# A nanobody against a sigma-70 family sigma factor

The most distinctive residue of this site is a tryptophan, set on a helical surface that mixes apolar patches with many acidic side chains. The surface belongs to a sigma-70 family RNA polymerase sigma factor from Cytobacillus oceanisediminis, and the binder is a nanobody, a single antibody domain that makes contact largely through three loops, CDR1 to CDR3. Structures and binding outcomes alike were computed from modelled interfaces, not measured.

Target sequence: MESFEQVAAQYEPMIHQIIRSLSIYKNQEEYFQIALIRLWEAWNLFDHTQGKFLTFAYTIVKQKLIDELRKTRMQKNSTCHPE

Starting nanobody sequence: QVQLQESGGGLVQPGGSLRLSCAASGRLFNIIGVSWFRQAPGKEREFVAVALRGGSRTFYADSVQGRFTVSRDDAKNTVYLQMNSLKPEDTAVYYCAITQRLSSTSFYIYWGQGTQVTVSS

The two are predicted to dock like this:
């Protein structure tokens, strides 16, 4: 039976591809850690009888990183509370 | 070579508080993040909280958001999990984990041995 560490090593290239596709140039290792945690959650949620973990994991991890990018940008922009 | 030891677990009444500590021994470098996980009997080990490399960014599982706080004391090489408003559902063995970057294509996860938290009415 596969451990999460074995699964995560298999999917590390996917995580790097997502980070690159989102043009994340700073704090890449923080986003990697966030992605690892989301991959862990995806692994636990996935119905392994379905057989499409890669597609499921890609979607969920990418969406998580997009959400975190938005939070980071809003926090920097909202230090003056422009609204 | 690197060892993690959790402490601070115990028995507490619902609504109570506990503070867990995770002390690291050995040489740690290139740390991406420090996390807390938990495992209840018969369940998968699940994510609880993470403190990222910069120290200012933290994330929590939805089930503990607003009740738990993770923090780091880098001078003491120690990570903390403050747990407030505890519920019976929080009963589990709590593990700390450290993610270390080894190379551009590899990483390692160190796990502690766990500390039991029991919330019982």
């Amino acid at each position: 039976m596969e451990s999460f560490e074995q699964v995560a090593a298999q999917y590390e290239p996917m995580i790097h591809q997502i980070i690159r596709s989102l043009s994340i140039y700073k704090n890449q290792e923080e986003y990697f850690q966030i992605a690892l945690i989301r991959l862990w959650e995806a692994w636990n949620l996935f119905d392994h009888t379905q057989g499409k973990f890669l597609t499921f994991a890609y979607t969920i991890v990418k969406q998580k990183l997009i959400d975190e990018l938005r939070k980071t940008r809003m926090q920097k922009n909202s230090t003056c509370h422009p609204e | 070579q690197v060892q993690l030891q959790e402490s601070g677990g115990g028995l507490v009444q619902p609504g109570g508080s506990l503070r867990l500590s995770c002390a690291a021994s050995g040489r740690l470098f290139n740390i991406i993040g420090v996390s807390w996980f938990r495992q209840a009997p018969g369940k998968e080990r699940e994510f609880v909280a993470v403190a990222l490399r910069g120290g200012s960014r933290t994330f929590y599982a939805d089930s503990v958001q607003g009740r738990f706080t993770v923090s780091r004391d880098d001078a003491k090489n120690t990570v903390y999990l403050q747990m407030n408003s505890l519920k019976p559902e929080d009963t589990a063995v709590y593990y700390c984990a450290i993610t270390q970057r080894l190379s551009s294509t590899s990483f390692y996860i160190y796990w502690g041995q766990g500390t039991q938290v029991t919330v019982s009415s």

Numbering runs sequentially along each chain. In the starting model, the tryptophan, target Trp40, was met by the binder's framework residues Phe37, Arg45 and Trp111. Binder Arg57 and Arg101 formed salt bridges with target glutamates, while binder Phe107 lay against an apolar patch that included the target's Ala8, Ala9, Phe32 and Leu36. Each variant below is compared with the parent sequence, meaning the best design reached by that point.

1. The mutation I109V shortened a CDR3 side chain that made only slight contact with target Glu5. The variant was predicted to bind the target far worse, and the parent sequence was kept. No reliable arrangement of the interface emerged from the model, so contacts cannot explain the loss.

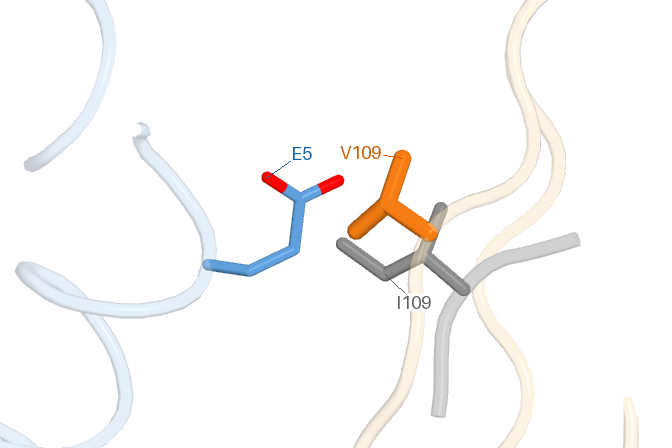
Close-up of I109V near target Glu5, with the old side chain in gray, the new one in orange and the target residue in blue. These views use one predicted model apiece and draw its polar contacts as dashes; a bond that most other predictions lack is treated as absent in the text.

2. Two mutations were combined: R53D in CDR2, where Arg53 lay against target Glu29, and T105S in CDR3, where Thr105 grazed target Glu12. Predicted verdict on the R53D/T105S variant: a severely impaired binder, not carried forward. The modelled pose was unreliable. Aspartate near the acidic Glu29 probably introduced repulsion, but the two mutations cannot be separated.

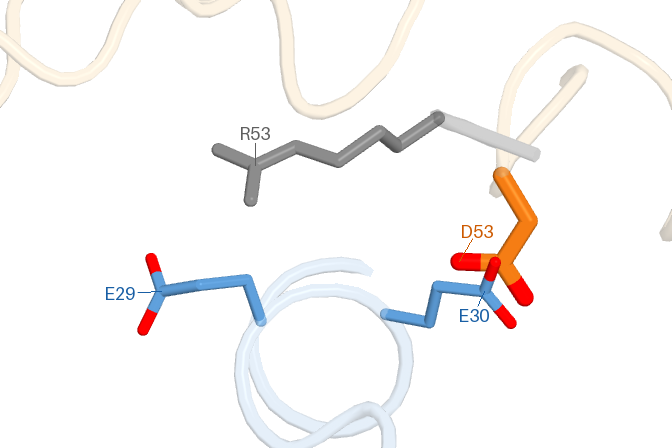
Close-up of R53D, the variant laid onto the earlier design's pose, with target Glu29 and Glu30.

3. F59V and T105N were introduced together. Phe59, in CDR2, packed against the target's Ile34 and Glu68; Thr105 grazed target Glu12. For this variant, affinity relative to the parent sequence was predicted to rise, and both mutations were carried forward. Val59 kept both of its predecessor's contacts, and Asn105 still only grazed Glu12. Elsewhere, binder Arg57 gained hydrogen bonds to target Tyr31 and to the backbone of target Glu68, and the backbone of binder Gly33 gained one to target Gln33. The smaller valine may have left Arg57 more room.

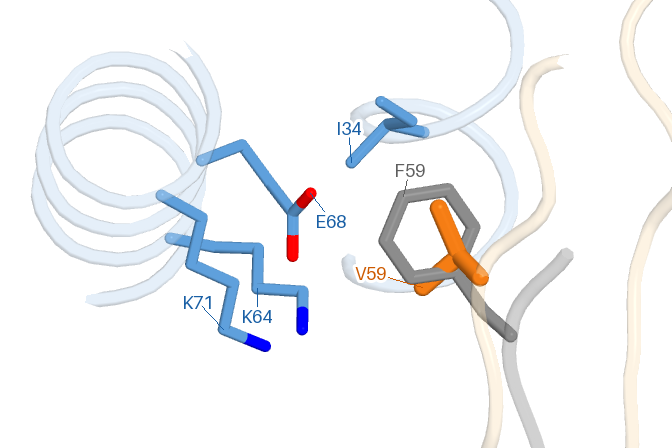
Close-up of F59V with target Ile34, Lys64, Glu68 and Lys71.

4. I32V changed a CDR1 residue that packed on the target's Glu29, Phe32 and Gln33. T99L replaced a CDR3 threonine that packed on and hydrogen-bonded to target Gln33. Together they were expected to improve binding, and both were retained. Val32 gave up Phe32, whereas Leu99 packed on the target's Phe4, Ile37 and Trp40 and made a backbone hydrogen bond to Gln33. Binder Arg53 gained a salt bridge with target Glu29, though Arg101 lost its own there. A plausible reason is that leucine suits these apolar neighbors better than threonine, but the pair was not tested separately.

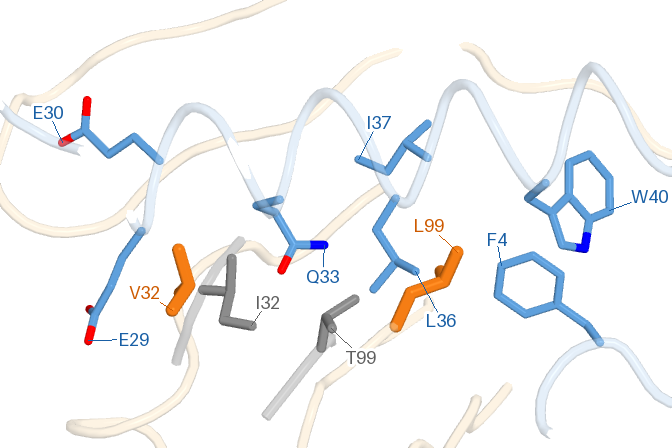
Close-up of T99L and I32V, the old binder laid onto the new pose, with target Phe4, Glu29, Glu30, Gln33, Leu36, Ile37 and Trp40.

5. L52F and L99N were tried together. Leu52, in CDR2, packed on the target's Glu30, Gln33 and Ile34; Leu99 held the contacts just described. In silico, the variant's affinity declined steeply relative to the parent sequence, which was left unchanged. Phe52 kept all three contacts, but Asn99 only brushed the target's Gln33 and Leu36. The polar asparagine was probably a poor substitute in apolar surroundings, although a contribution from L52F cannot be excluded.

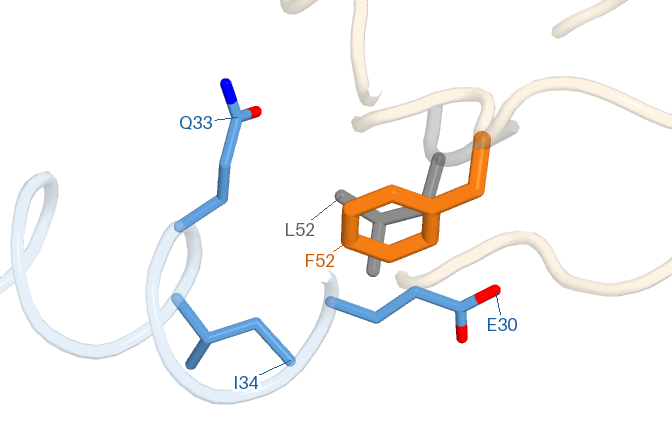
Close-up of L52F with target Glu30, Gln33 and Ile34.

6. S35W enlarged a CDR1 serine that scarcely reached target Ile37. R57S removed a CDR2 arginine that formed a salt bridge with target Glu30 and both packed on and hydrogen-bonded to target Tyr31. Introducing the pair was predicted to decrease affinity for the target sharply, and neither mutation was kept. Trp35 packed on the target's Gln33, Leu36 and Ile37 and hydrogen-bonded to Gln33, but Ser57 had no lasting contact, and the binder's Arg45 and Leu99 no longer packed on target Trp40. Loss of the arginine's charge is a likely factor, not an isolated one.

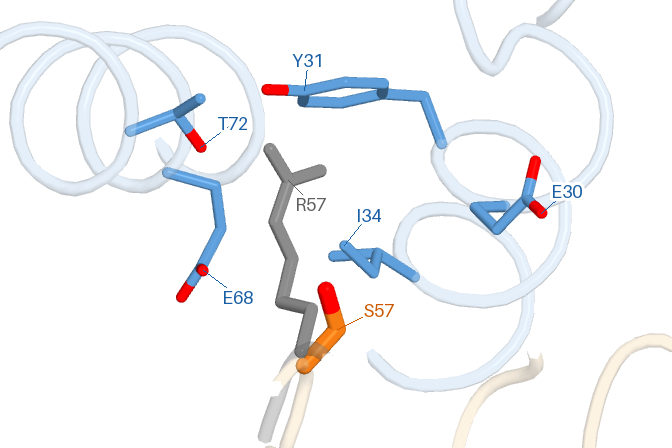
Close-up of R57S with target Glu30, Tyr31, Ile34, Glu68 and Thr72.

7. G54V added a side chain to a CDR2 glycine that had no lasting contact with the target. The variant was predicted to bind the target far worse and was set aside. Val54 packed on target Glu30, but the backbone hydrogen bond from binder Leu99 to target Gln33 and the packing of binder Trp111 on target Trp40 both disappeared. An apolar side chain probably offers little to a charged glutamate.

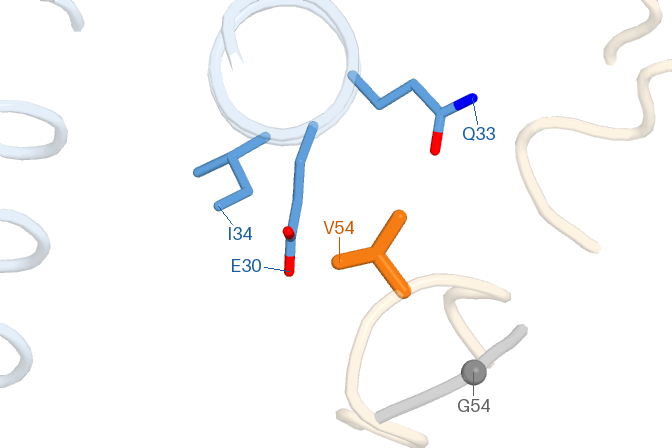
Close-up of G54V, the old binder laid onto the new pose, with target Glu30, Gln33 and Ile34.

8. V50T and G54R were combined in CDR2. Val50 packed on target Ile37; Gly54 again had no lasting contact. Predicted verdict on the V50T/G54R variant: an equivalent binder, and the parent sequence stood. Thr50 still packed on Ile37, and Arg54 grazed target Glu30. Threonine is close to valine in size, which may explain why the Ile37 contact survived.

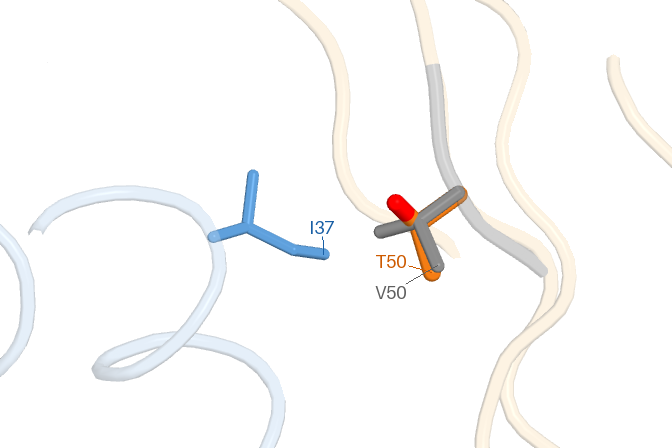
Close-up of V50T with target Ile37.

9. L52M altered the CDR2 leucine that packed on the target's Glu30, Gln33 and Ile34. For this variant, affinity relative to the parent sequence was predicted to rise, and Met52 was carried forward. It preserved all three contacts. Nearby, binder Ser56 gained a hydrogen bond to target Glu30, and the backbone of binder Phe47 gained one to target Glu41. Methionine's flexible, unbranched chain may have accommodated this arrangement more easily.

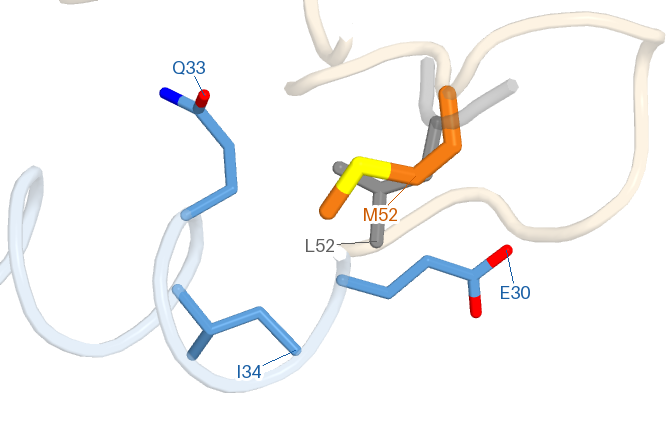
Close-up of L52M with target Glu30, Gln33 and Ile34.

10. M52F was joined by F107N. Met52 had the contacts just given, while Phe107, in CDR3, packed on the target's Ala8, Ala9, Glu12, Phe32 and Leu36. The pair was expected to weaken binding greatly and was not adopted. Phe52 retained its predecessor's contacts, but Asn107 only grazed target Glu5. Binder Tyr108 packed on Ala8 and Leu36, evidently without making up the difference. Asparagine is probably too small and polar to replace phenylalanine here, though M52F may also have contributed.

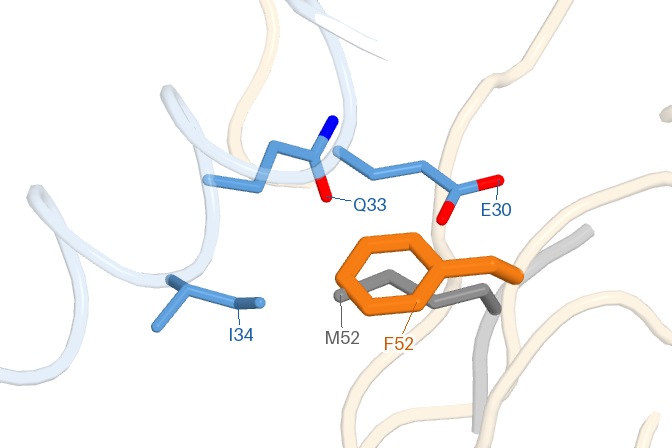
Close-up of M52F with target Glu30, Gln33 and Ile34.

11. F107K tested the same CDR3 position alone, replacing the phenylalanine that covered the target's Ala8, Ala9, Glu12, Phe32 and Leu36. In silico, the variant's affinity declined relative to the parent sequence, and Phe107 stayed. Lys107 merely grazed target Glu5. Binder Tyr108 gained contacts with the target's Glu5 and Ala8, but binder Arg101 lost its packing on Glu12 and Phe32. A charged side chain is probably a poor match for the apolar part of this patch.

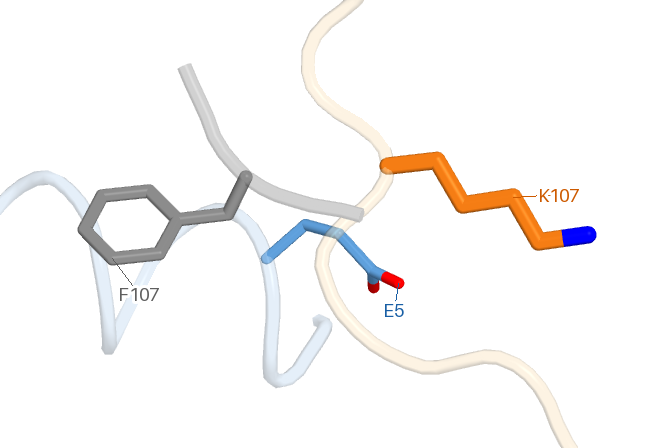
Close-up of F107K, the old binder laid onto the new pose, with target Glu5.

12. V59Y returned a large aromatic residue to CDR2 in place of the valine that packed on the target's Ile34 and Glu68. Introducing it was predicted to decrease affinity for the target, so Val59 remained. Tyr59 packed on Ile34 and hydrogen-bonded to target Glu30, but binder Arg57 lost its contacts with target Tyr31 and packed on target Asn27 instead. The bulkier ring may have crowded the arginine.

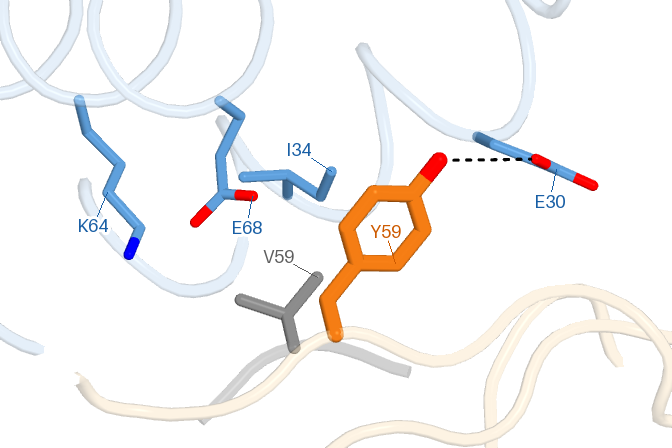
Close-up of V59Y with target Glu30, Ile34, Lys64 and Glu68.

13. L99V and I109M exchanged two apolar CDR3 residues for others. Leu99 packed on the target's Leu36 and Trp40 and made a backbone hydrogen bond to Gln33; Ile109 packed on the target's Phe4 and Glu5. The variant was predicted to bind the target far worse, and both original residues were kept. With no dependable pose, the contacts offer no explanation. Since both replacements were apolar, side-chain shape may matter as well as polarity.

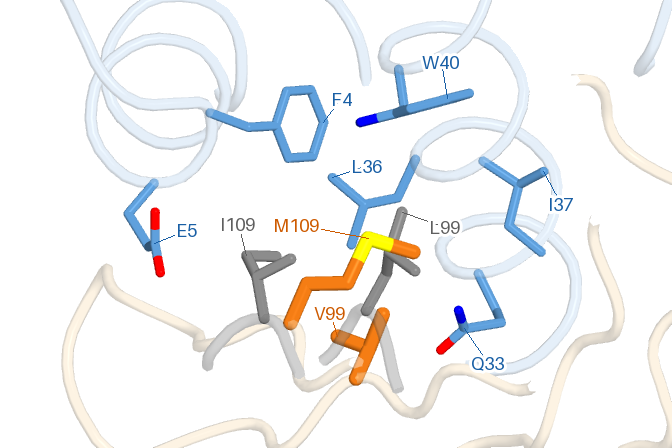
Close-up of L99V and I109M, the variant laid onto the earlier design's pose, with target Phe4, Glu5, Gln33, Leu36, Ile37 and Trp40.

14. N105D changed a CDR3 asparagine whose backbone hydrogen-bonded to target Glu12. Predicted verdict on the N105D variant: an impaired binder, so the asparagine was retained. Asp105 made no lasting contact with the target. Repulsion between its negative charge and that of Glu12 is the likely reason.

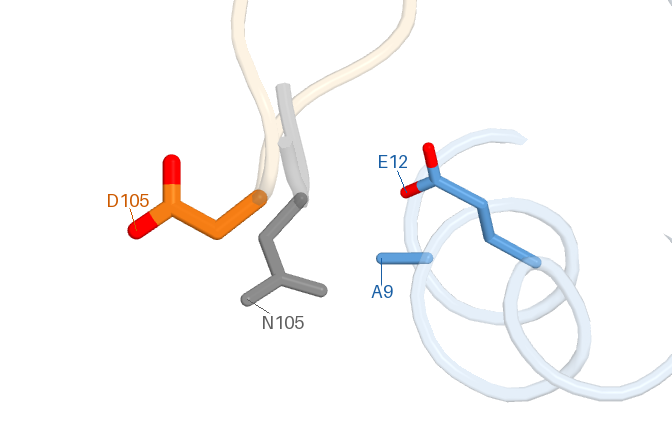
Close-up of N105D with target Ala9 and Glu12.

15. G33A in CDR1 was paired with S103F in CDR3. Gly33 made slight contact with target Gln33, and Ser103 with target Glu12. For this variant, affinity relative to the parent sequence was predicted to fall sharply, and neither mutation was kept. Ala33 packed on Gln33, while Phe103 found no lasting partner. Binder Arg57 even gained a salt bridge with target Glu68. The contacts do not account for so large a loss.

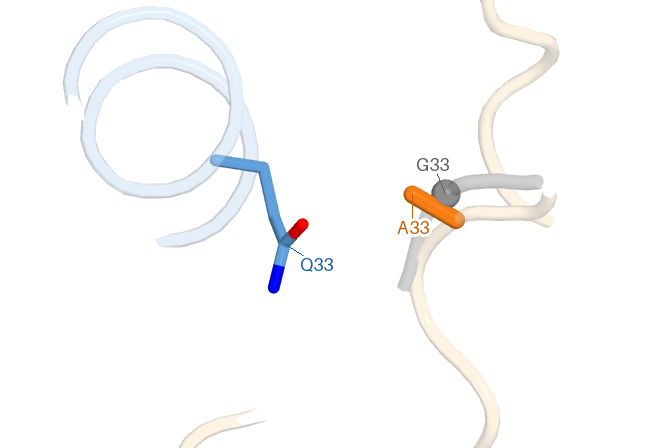
Close-up of G33A with target Gln33.

16. R57V replaced the CDR2 arginine that formed a salt bridge with target Glu30 and engaged target Tyr31. It was expected to weaken binding, and Arg57 was kept. Val57 packed on the target's Asn27 and Glu30 but could form neither the salt bridge nor the hydrogen bond. Loss of positive charge beside an acidic residue is the probable cause.

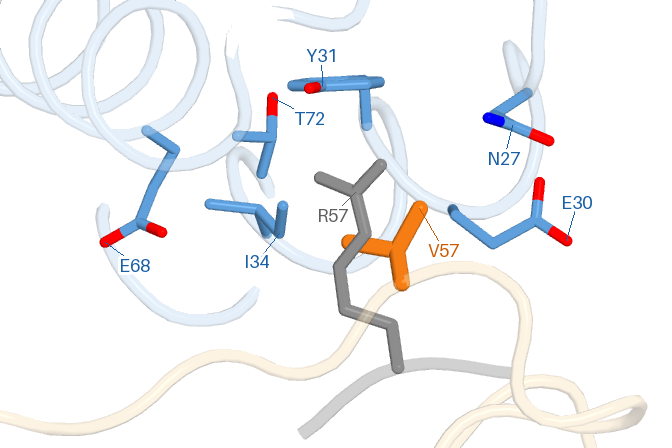
Close-up of R57V with target Asn27, Glu30, Tyr31, Ile34, Glu68 and Thr72.

17. L99D placed an acid where the CDR3 leucine packed on the target's Leu36 and Trp40. In silico, the variant's affinity declined steeply relative to the parent sequence, which remained in place. The model gave no trustworthy pose. Even so, a negative charge is likely to be unfavorable beside these apolar side chains.

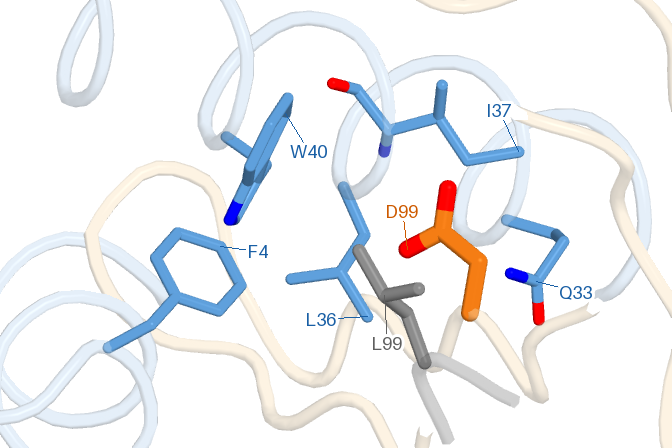
Close-up of L99D, the variant laid onto the earlier design's pose, with target Phe4, Gln33, Leu36, Ile37 and Trp40.

18. I109K replaced the CDR3 isoleucine that packed on the target's Phe4 and Glu5. Introducing it was predicted to decrease affinity for the target sharply, and it was rejected. Lys109 still packed on Phe4 but not on Glu5, and binder Leu99 lost its packing on target Trp40. A charged group probably fits poorly against Phe4, and the nearby glutamate did not compensate.

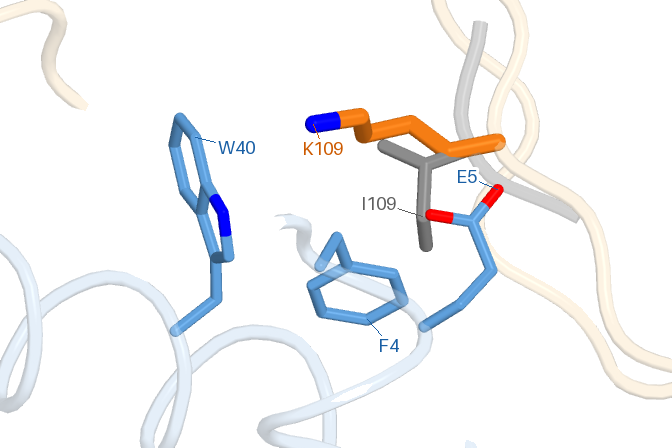
Close-up of I109K with target Phe4, Glu5 and Trp40.

19. S35M in CDR1 was combined with Q100E in CDR3. Ser35 scarcely reached target Ile37, and Gln100 grazed the target's Gln33 and Leu36. The variant was predicted to bind the target worse, and the parent sequence was retained. Met35 packed on Ile37, but Glu100 had no lasting contact, and binder Met52 lost its packing on Gln33. An added negative charge facing an acidic surface may have contributed, though the two effects were not separated.

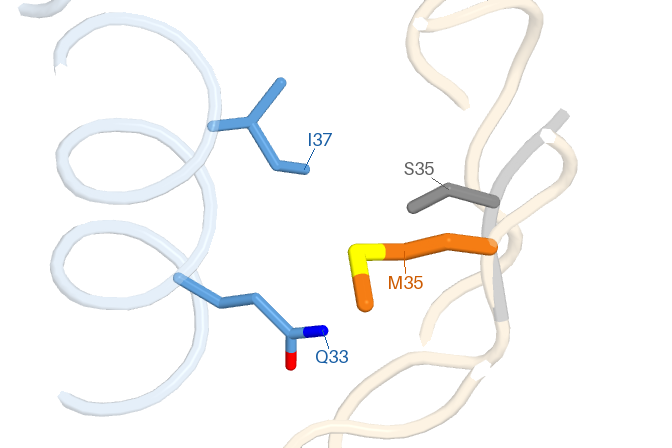
Close-up of S35M with target Gln33 and Ile37.

The overall best design was therefore the one reached with L52M. It carries I32V, L52M, F59V, T99L and T105N, and its affinity was predicted to be far better than that of the starting nanobody.

Best nanobody sequence: QVQLQESGGGLVQPGGSLRLSCAASGRLFNIVGVSWFRQAPGKEREFVAVAMRGGSRTVYADSVQGRFTVSRDDAKNTVYLQMNSLKPEDTAVYYCAILQRLSSNSFYIYWGQGTQVTVSS

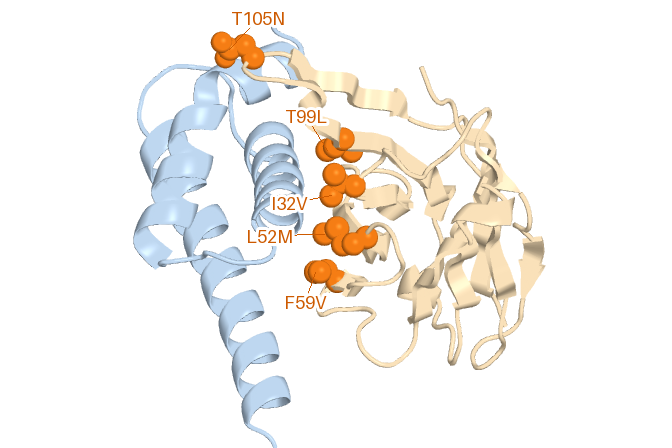
The whole complex, with the target in pale blue, the binder in pale orange and the side chains that differ from the start as orange spheres.

## What this target wants from a binder

The predictions favor apolar CDR3 side chains that match the target's apolar patches. Phe107 should remain large and aromatic against Ala8, Ala9, Phe32 and Leu36. Ile109, beside Phe4, tolerated neither shortening to valine nor a lysine. Leucine is favored at position 99, near Leu36 and Trp40: aspartate alone was strongly unfavorable, while the evidence against asparagine and valine comes from paired mutations.

In CDR2, the predictions favor a positive charge facing the target's glutamates. Arg57 is the best supported, because valine alone weakened predicted binding; the case for Arg53 rests on a paired mutation. Its neighbors should leave Arg57 room: valine is favored over tyrosine at position 59, and methionine over leucine at position 52. Phenylalanine at 52 was tried only alongside other changes and remains unresolved.

Added acids are best avoided, most clearly at positions 99 and 105. Gly54 should not become valine, although arginine was tolerated there together with V50T. Extra contacts alone are a poor guide, since several variants gained some and were still predicted to bind worse. The framework residues that meet Trp40, namely Phe37, Arg45 and Trp111, were never varied, so their importance is inferred only from the modelled contacts.